Engineer: The target is a CoA-binding protein from Bacteroidota, possibly just one domain of it, and the binder is a nanobody.

Target sequence: MKIIPTVVLGVSRNPERFANQAVKALINYGHPVYAVGKEDFIWDGTEVHSTWDKVFDVHTVTIYLRPELQKVHQEKILSIKPQRIIFNPGTFNPQLAEAALEAGIEVLEECTLVMLSSGQF

Starting nanobody: EVQLVESGGGLVKPGGSLRLSCAASGFTFSSYSLAWFRQAPGKEREFVSAIITSGITDYADSVKGRFTISRDNAKNSLYLQMNSLRAEDTAVYYCAAKSDPSYRPRVLENYDYWGQGTLVTVSS

A model of the two together, with the target as the first chain:
């Protein structure tokens, strides 16, 4: 089973948000998760950070923020050079996607939860 | 050489207080999440409290409200203030350090470095 270190961008205190469901699902599938949100807290045993300072060796960034909220994260996302970025429904950002493709980063528009349950993650 | 050295353990009566310290060296202290675990005789090592790099704290239910974890990055030191001590708090207390925030702080297998422990005995 391949282990895929993943950043989940858009984690909050609300367990019903898809970002939070994705954190739980990724961990259940055995993937290390760096959770990024607006605040620092611990959610369901997982550290949530408001900064990218401790992100290392990341394969995938999965995004749960609307495009306008992604602007403040774009430089960090590109600088960590993930192998791929996943834009979940409602999150596609053409500007970030173009920059990622120019940097050789794979770009997907997919639901991370569906990818996990279908074995495509 | 990485070292974590606990101190401050001792004998105390029920209802009393102790303050544990953990002095760290050999790694970039501010980059690590820190935790206290404890092990009573014949029992498994169990989570007590953690403080992650952002300063957010977590406590086992059995100690919440009685124990306070803190860190001083300038002194490379971790602390545990233990108040309202009970007989069931008797254990060897271990300091631990974890570098990877992608792994959960309550899980003892996720910790990279461990101290040798300091004994706390709560007894009449």
């Amino acid at each position: 089973m391949k282990i895929i270190p993943t950043v989940v961008l858009g984690v909050s205190r609300n367990p019903e948000r898809f970002a939070n469901q994705a954190v739980k699902a990724l961990i259940n599938y055995g993937h290390p998760v760096y959770a990024v949100g607006k605040e620092d807290f611990i959610w369901d045993g997982t550290e949530v950070h408001s900064t990218w300072d401790k992100v290392f060796d990341v394969h995938t960034v999965t995004i749960y923020l609307r495009p306008e909220l992604q602007k403040v994260h774009q430089e960090k996302i590109l600088s960590i050079k993930p192998q791929r970025i996943i834009f979940n429904p409602g999150t596609f950002n053409p500007q970030l996607a173009e920059a990622a493709l120019e940097a050789g980063i794979e770009v997907l528009e997919e639901c991370t939860l569906v990818m996990l349950s279908s074995g495509q993650f | 050489e990485v070292q974590l050295v606990e101190s401050g353990g001792g004998l105390v009566k029920p209802g009393g207080s102790l303050r544990l310290s953990c002095a760290a060296s050999g790694f970039t202290f501010s980059s690590y999440s820190l935790a206290w675990f404890r092990q009573a005789p014949g029992k498994e090592r169990e989570f007590v409290s953690a403080i992650i790099t952002s300063g957010i704290t977590d406590y086992a239910d059995s100690v919440k409200g009685r124990f306070t974890i803190s860190r001083d990055n300038a002194k490379n030191s971790l602390y545990l203030q233990m108040n309202s001590l009970r007989a069931e708090d008797t254990a060897v207390y271990y300091c631990a350090a974890k570098s990877d925030p992608s792994y959960r702080p309550r899980v003892l297998e996720n910790y990279d470095y461990w101290g040798q422990g300091t004994l706390v005995t709560v007894s009449s």

What is the site like?

Analyst: It spans strands, loops and part of a helix, mixing the target's acidic Asp40, Asp44 and Glu47 with hydrophobic patches around Pro32 and Ile42. Numbering is sequential along each chain, not an antibody scheme. All structures and binding effects here, however plausible, are computed rather than measured.

Engineer: What happens with Ser30Gly/Ser102Gly in the nanobody?

Analyst: Computed binding goes down sharply, and no reliable pose emerges. Ser30 in CDR1 has no stable contact, while Ser102 in CDR3 rests against target Pro32 and Val33. Glycines may loosen the loops, but neither swap can be blamed alone.

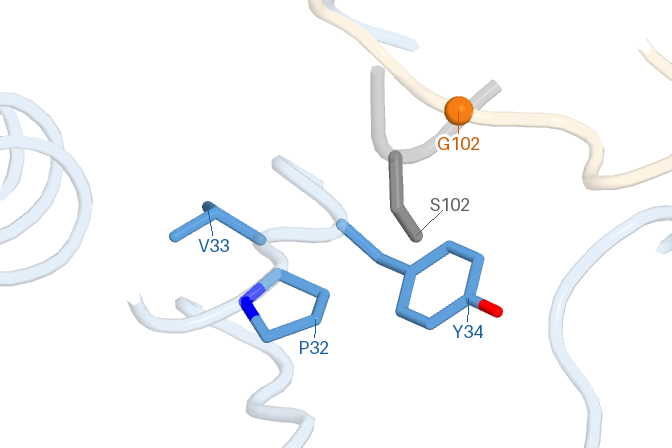
Ser102Gly near target Pro32, Val33 and Tyr34, with the old side chain gray, the new orange and target residues blue. Only one of the repeated predictions is pictured each time, with dashes for its possible hydrogen bonds; the discussion ignores those that don't recur across predictions.

Engineer: And Ile56Val, in CDR2?

Analyst: It is superior by the score and becomes the running best. Valine touches target Asp40, Phe41 and Ile42, just as isoleucine does. The smaller branched side chain may fit more easily, though the contacts do not explain the gain.

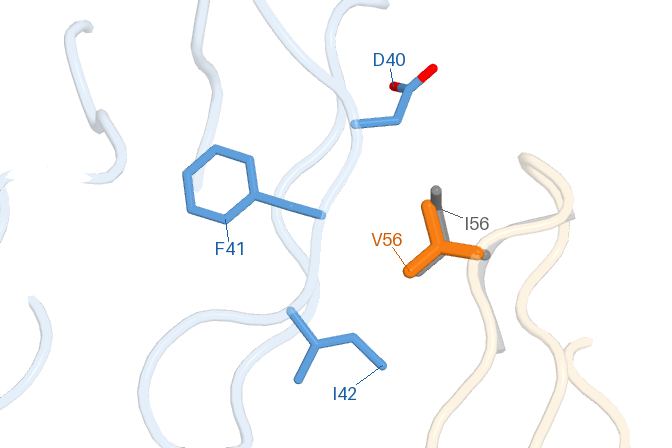
Ile56Val beside target Asp40, Phe41 and Ile42.

Engineer: From there, what about Val56Phe?

Analyst: It is predicted to be strongly deleterious. The ring still meets target Phe41 and Ile42 but loses Asp40, suggesting it is too bulky to sit as valine does.

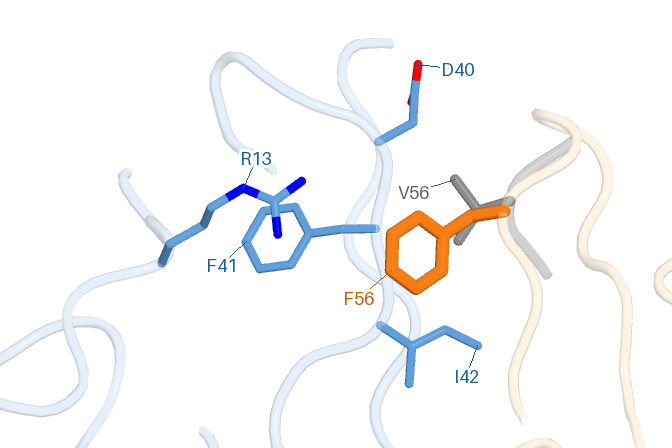
Val56Phe with target Arg13, Asp40, Phe41 and Ile42.

Engineer: How does Ser54Arg fare in the same loop?

Analyst: It is far inferior by the score. Serine lies against target Asp40, and arginine adds a salt bridge there. Binder Pro101 gains target His49, but binder Ile52 loses target Ile42 and binder Ser102 loses target Tyr34. Accommodating the long side chain may disturb hydrophobic packing elsewhere.

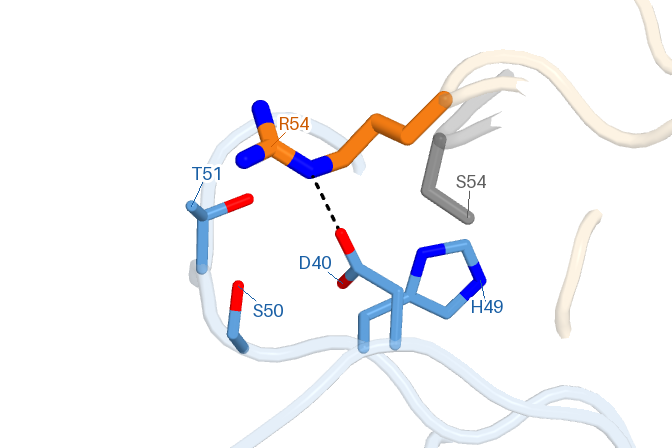
Ser54Arg near target Asp40 and His49.

Engineer: What does Ser102Arg do?

Analyst: Computed binding goes up, so it joins Val56 in the running best. Arginine keeps the contacts serine now has with target Pro32, Val33 and Tyr34 and reaches Phe56, which binder Asp100 also picks up. Its length probably lets it cover more of this nonpolar patch.

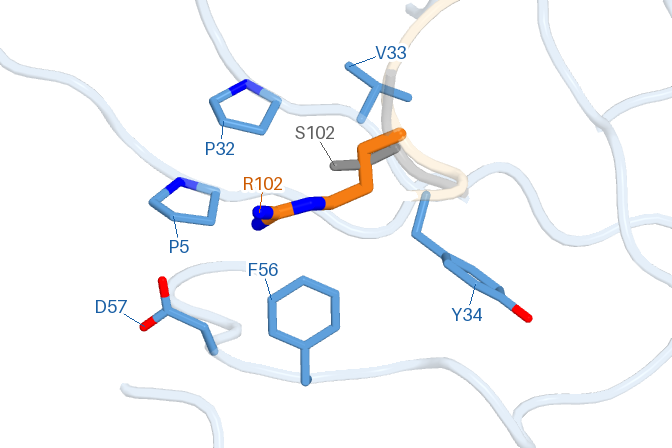
Ser102Arg among target Pro32, Val33, Tyr34 and Phe56.

Engineer: And the trial with Arg102Tyr/Arg104Asn?

Analyst: The pair is predicted to be severely damaging, leaving the binder's placement uncertain. Besides replacing Arg102, it removes CDR3's Arg104, which touches target Ile27 and Gly45, forms a salt bridge with Asp44, and hydrogen-bonds to Thr46 and the Asp44 backbone. The two effects cannot be separated.

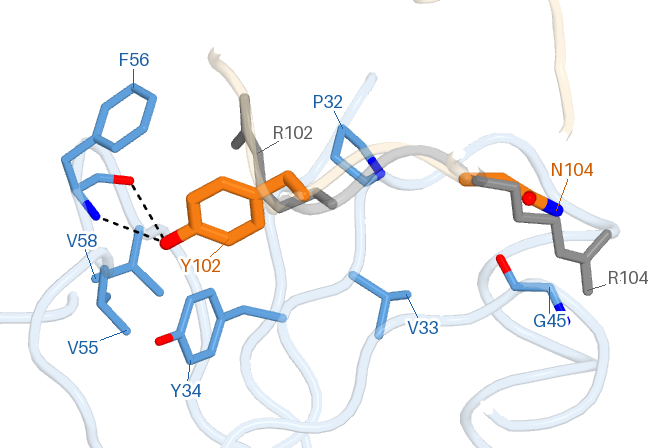
Arg102Tyr/Arg104Asn near target Pro32, Tyr34, Gly45 and Phe56.

Engineer: What about Arg104Gly alone?

Analyst: It is predicted to be about neutral, and the running best keeps arginine. Only a faint brush with target Gly45 remains of that network. Binder Ser33 and Pro105 also lose target Glu47, while Pro101 gains target His49. The contacts do not explain why this costs so little.

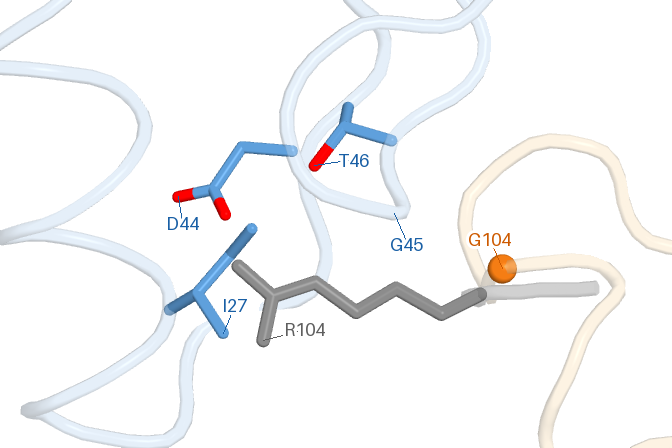
Arg104Gly with target Ile27, Asp44, Gly45 and Thr46.

Engineer: How about Thr53Asp/Val56Leu?

Analyst: Computed binding goes down steeply. Thr53 only grazes target His49, whereas aspartate forms a salt bridge with target Lys54 but sits close to Glu47. Leucine keeps valine's partners. Binder Arg102 gains a backbone hydrogen bond with target Val33, while Ser33 and Ser54 lose target Glu47 and Asp40, respectively. Charge repulsion, leucine's shape or both could be responsible.

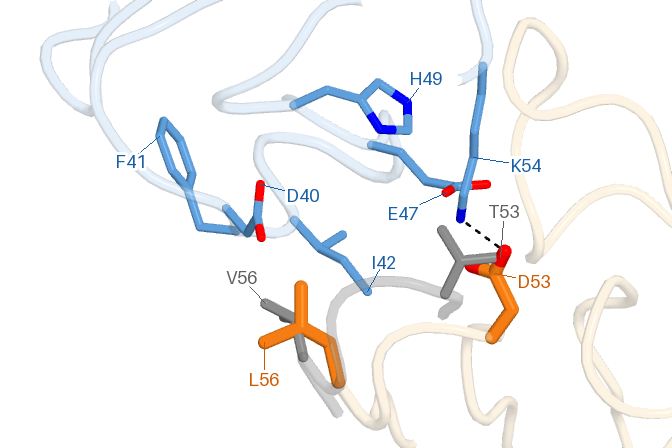
Thr53Asp/Val56Leu near target Asp40, Ile42, Glu47 and Lys54.

Engineer: And Ile52Thr/Val56Leu?

Analyst: That is far inferior by the score, with no dependable pose. Ile52 normally lies across target Ile42 and Glu47, and Val56 shares Ile42. A smaller, polar threonine may weaken this cluster, but leucine's part is not isolated.

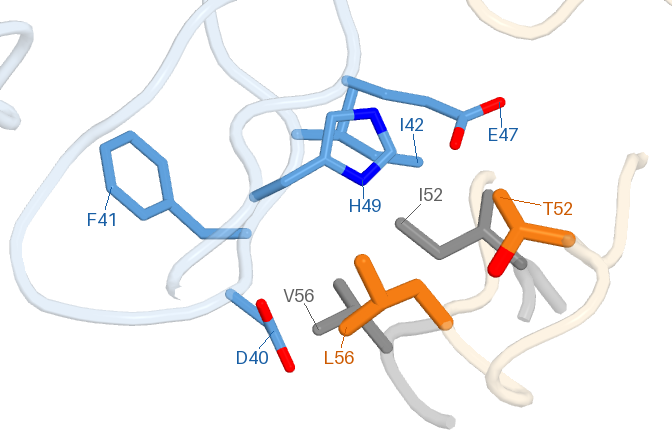
Ile52Thr/Val56Leu beside target Phe41, Ile42 and Glu47.

Engineer: What comes of Ile52His/Arg104Tyr?

Analyst: It is predicted to be highly deleterious, and the complex cannot be modelled with confidence. Rigid rings replace both the aliphatic contact with target Ile42 and the charge paired with target Asp44. Either might fit poorly.

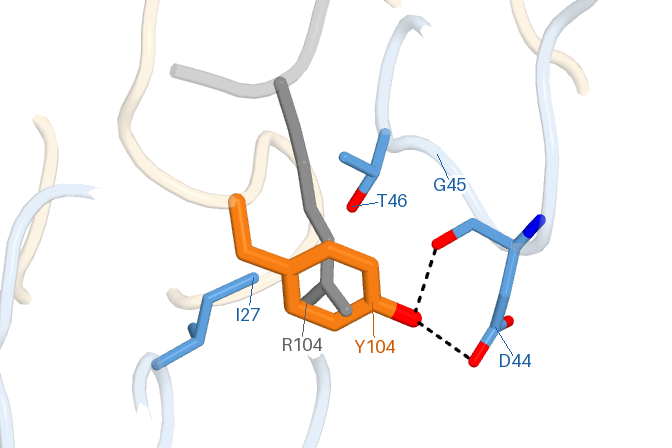
Arg104Tyr near target Ile27, Asp44, Gly45 and Thr46.

Engineer: How does Ser54Asn compare?

Analyst: Computed binding goes down. Asparagine keeps the contact with target Asp40 and hydrogen-bonds to target His49, which binder Pro101 now touches too. The new bond may not repay the cost of stripping water from the amide.

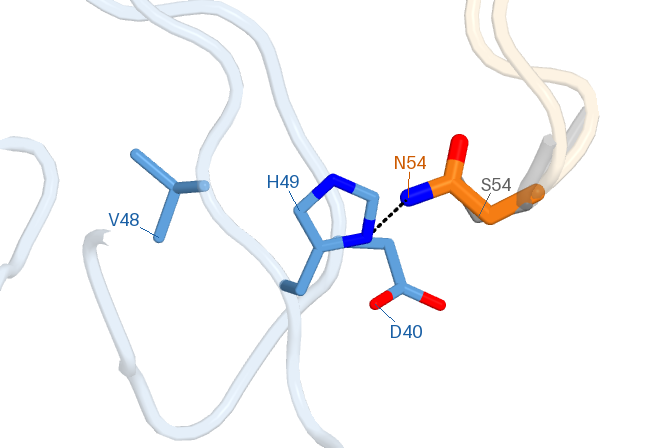
Ser54Asn with target Asp40, Val48 and His49.

Engineer: What about Ser31Gln/Arg102Tyr?

Analyst: This trial is far inferior by the score. Ser31 hydrogen-bonds to target Lys54, and glutamine does so through its backbone. Tyrosine keeps arginine's partners and adds a hydrogen bond to the target Phe56 backbone, while binder Ser33 loses its bond to target Glu47. Losing the flexible, charged arginine may matter, but neither swap is isolated.

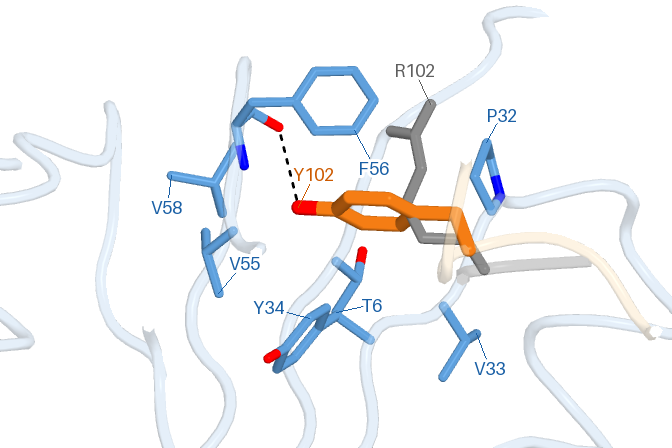
Arg102Tyr among target Pro32, Val33, Tyr34 and Phe56.

Engineer: And Arg102His by itself?

Analyst: It is predicted to be very damaging. Histidine touches the same target residues, Pro32, Val33, Tyr34 and Phe56, so the contacts give no explanation. Length, flexibility or positive charge may be what counts, since target Asp57 is nearby.

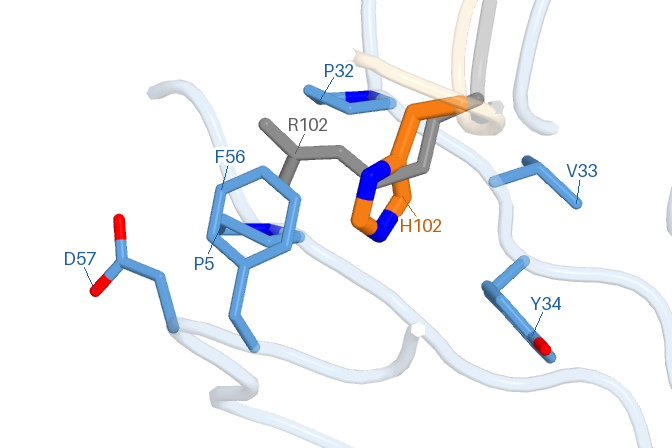
Arg102His near target Pro32, Tyr34, Phe56 and Asp57.

Engineer: What does Ser54Asp do?

Analyst: It is inferior by the score. As with asparagine, the target Asp40 contact stays, and target His49 gains a hydrogen bond and contact with binder Pro101. A negative charge beside Asp40 may hurt, but positive, neutral and negative replacements all lose, which suggests serine's small size is the advantage.

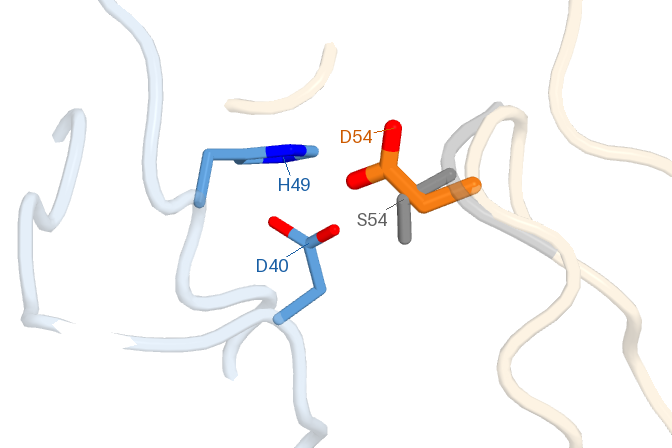
Ser54Asp beside target Asp40 and His49.

Engineer: And Arg102His/Arg104Asn together?

Analyst: Computed binding goes down heavily, without a trustworthy pose. The arginines at the target's Pro32 patch and at its Asp44 are both gone. Histidine alone is already costly, so asparagine's share is unclear.

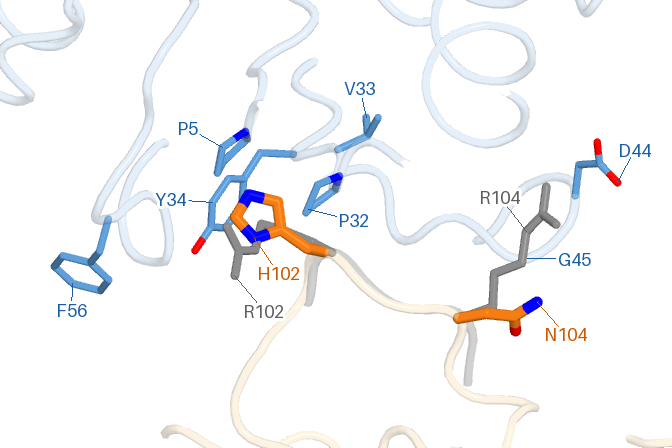
Arg102His/Arg104Asn with target Pro32, Tyr34, Asp44 and Gly45.

Engineer: How does Arg104Leu fare?

Analyst: It is predicted to be strongly deleterious. Leucine leans on target Gly45 and Thr46 but makes none of arginine's polar bonds. Glycine lacks those too and is tolerated, so the likelier problem is branched, nonpolar bulk against a polar loop.

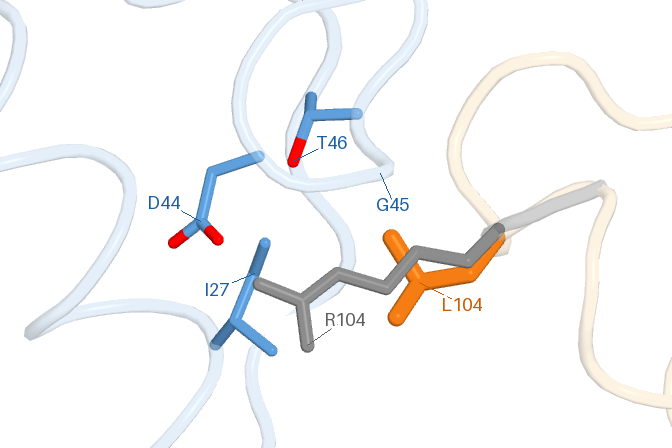
Arg104Leu near target Ile27, Asp44, Gly45 and Thr46.

Engineer: What about Ser33Tyr, in CDR1?

Analyst: It is far inferior by the score, and no convincing pose forms. Serine hydrogen-bonds to target Glu47, and a large ring probably has no room there.

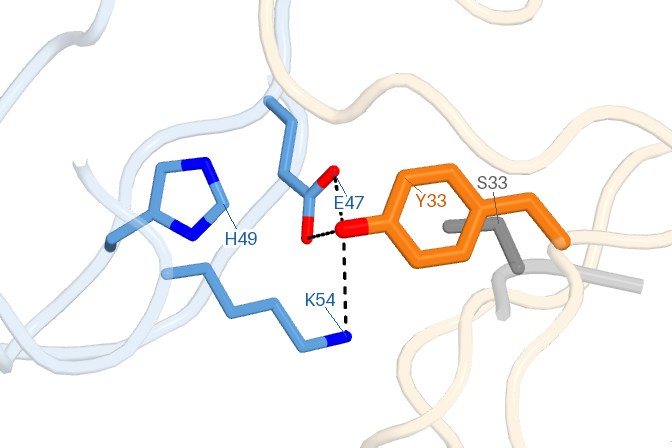
Ser33Tyr with target Glu47, His49 and Lys54.

Engineer: And Ser33Gly/Arg102Lys?

Analyst: The pair is predicted to be beneficial and becomes the running best. Glycine gives up the bond to target Glu47 and makes no lasting contact. Lysine keeps target Pro32, Val33 and Tyr34, adds Pro5, and trades packing against Phe56 for a hydrogen bond to its backbone. Its own backbone also bonds to that of Val33. Lysine may fit the patch better, though either swap could supply the gain.

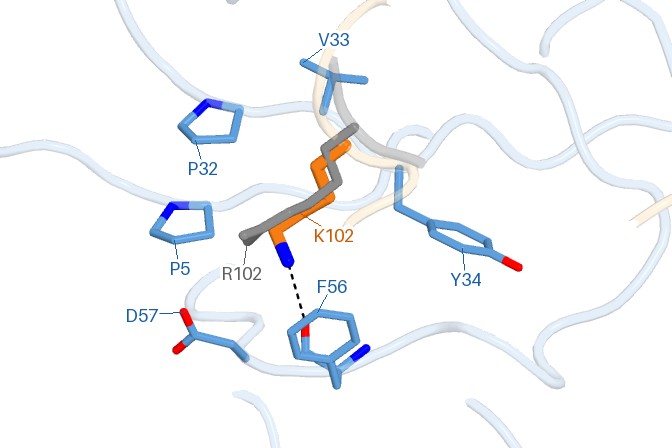
Arg102Lys among target Pro5, Pro32, Val33, Tyr34 and Phe56.

Engineer: Which design is best overall?

Analyst: The one carrying Ser33Gly/Ile56Val/Ser102Lys. It is far superior to the start by the score, and its interface is confidently predicted.

Its sequence: EVQLVESGGGLVKPGGSLRLSCAASGFTFSSYGLAWFRQAPGKEREFVSAIITSGVTDYADSVKGRFTISRDNAKNSLYLQMNSLRAEDTAVYYCAAKSDPKYRPRVLENYDYWGQGTLVTVSS

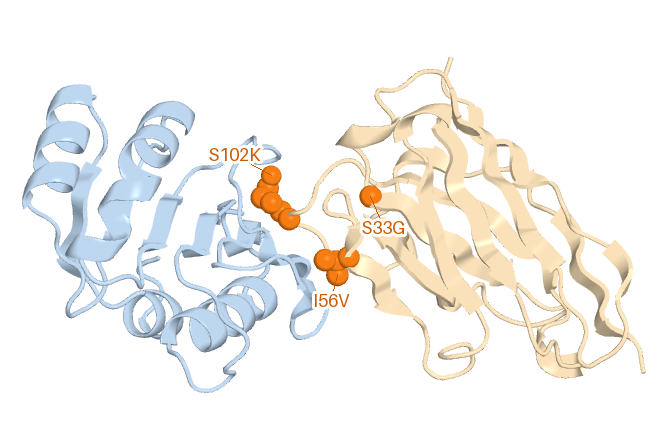
The whole final complex, with the target pale blue, the binder pale orange and side chains that differ from the start as orange spheres.

Engineer: So what does this target want from a binder?

Analyst: In CDR3, the predictions favor a long, flexible, positive side chain at 102, lysine or arginine, across target Pro32, Val33 and Tyr34. In CDR2, they favor compact Val56 and aliphatic Ile52 around target Ile42, though Ile52 is only changed in pairs, and small Ser54 beside target Asp40.

Binder position 33 does best small, and its hydrogen bond appears dispensable. Binder Lys98 pairs with target Glu47 but is untested. Arg104 complements the target's Asp44 loop, although glycine is tolerated there.

The predictions argue against rings at binder positions 33, 56 and 102, larger residues at 54 and leucine at 104. They also caution against trusting an added salt bridge or hydrogen bond, since several variants gain one while computed binding goes down.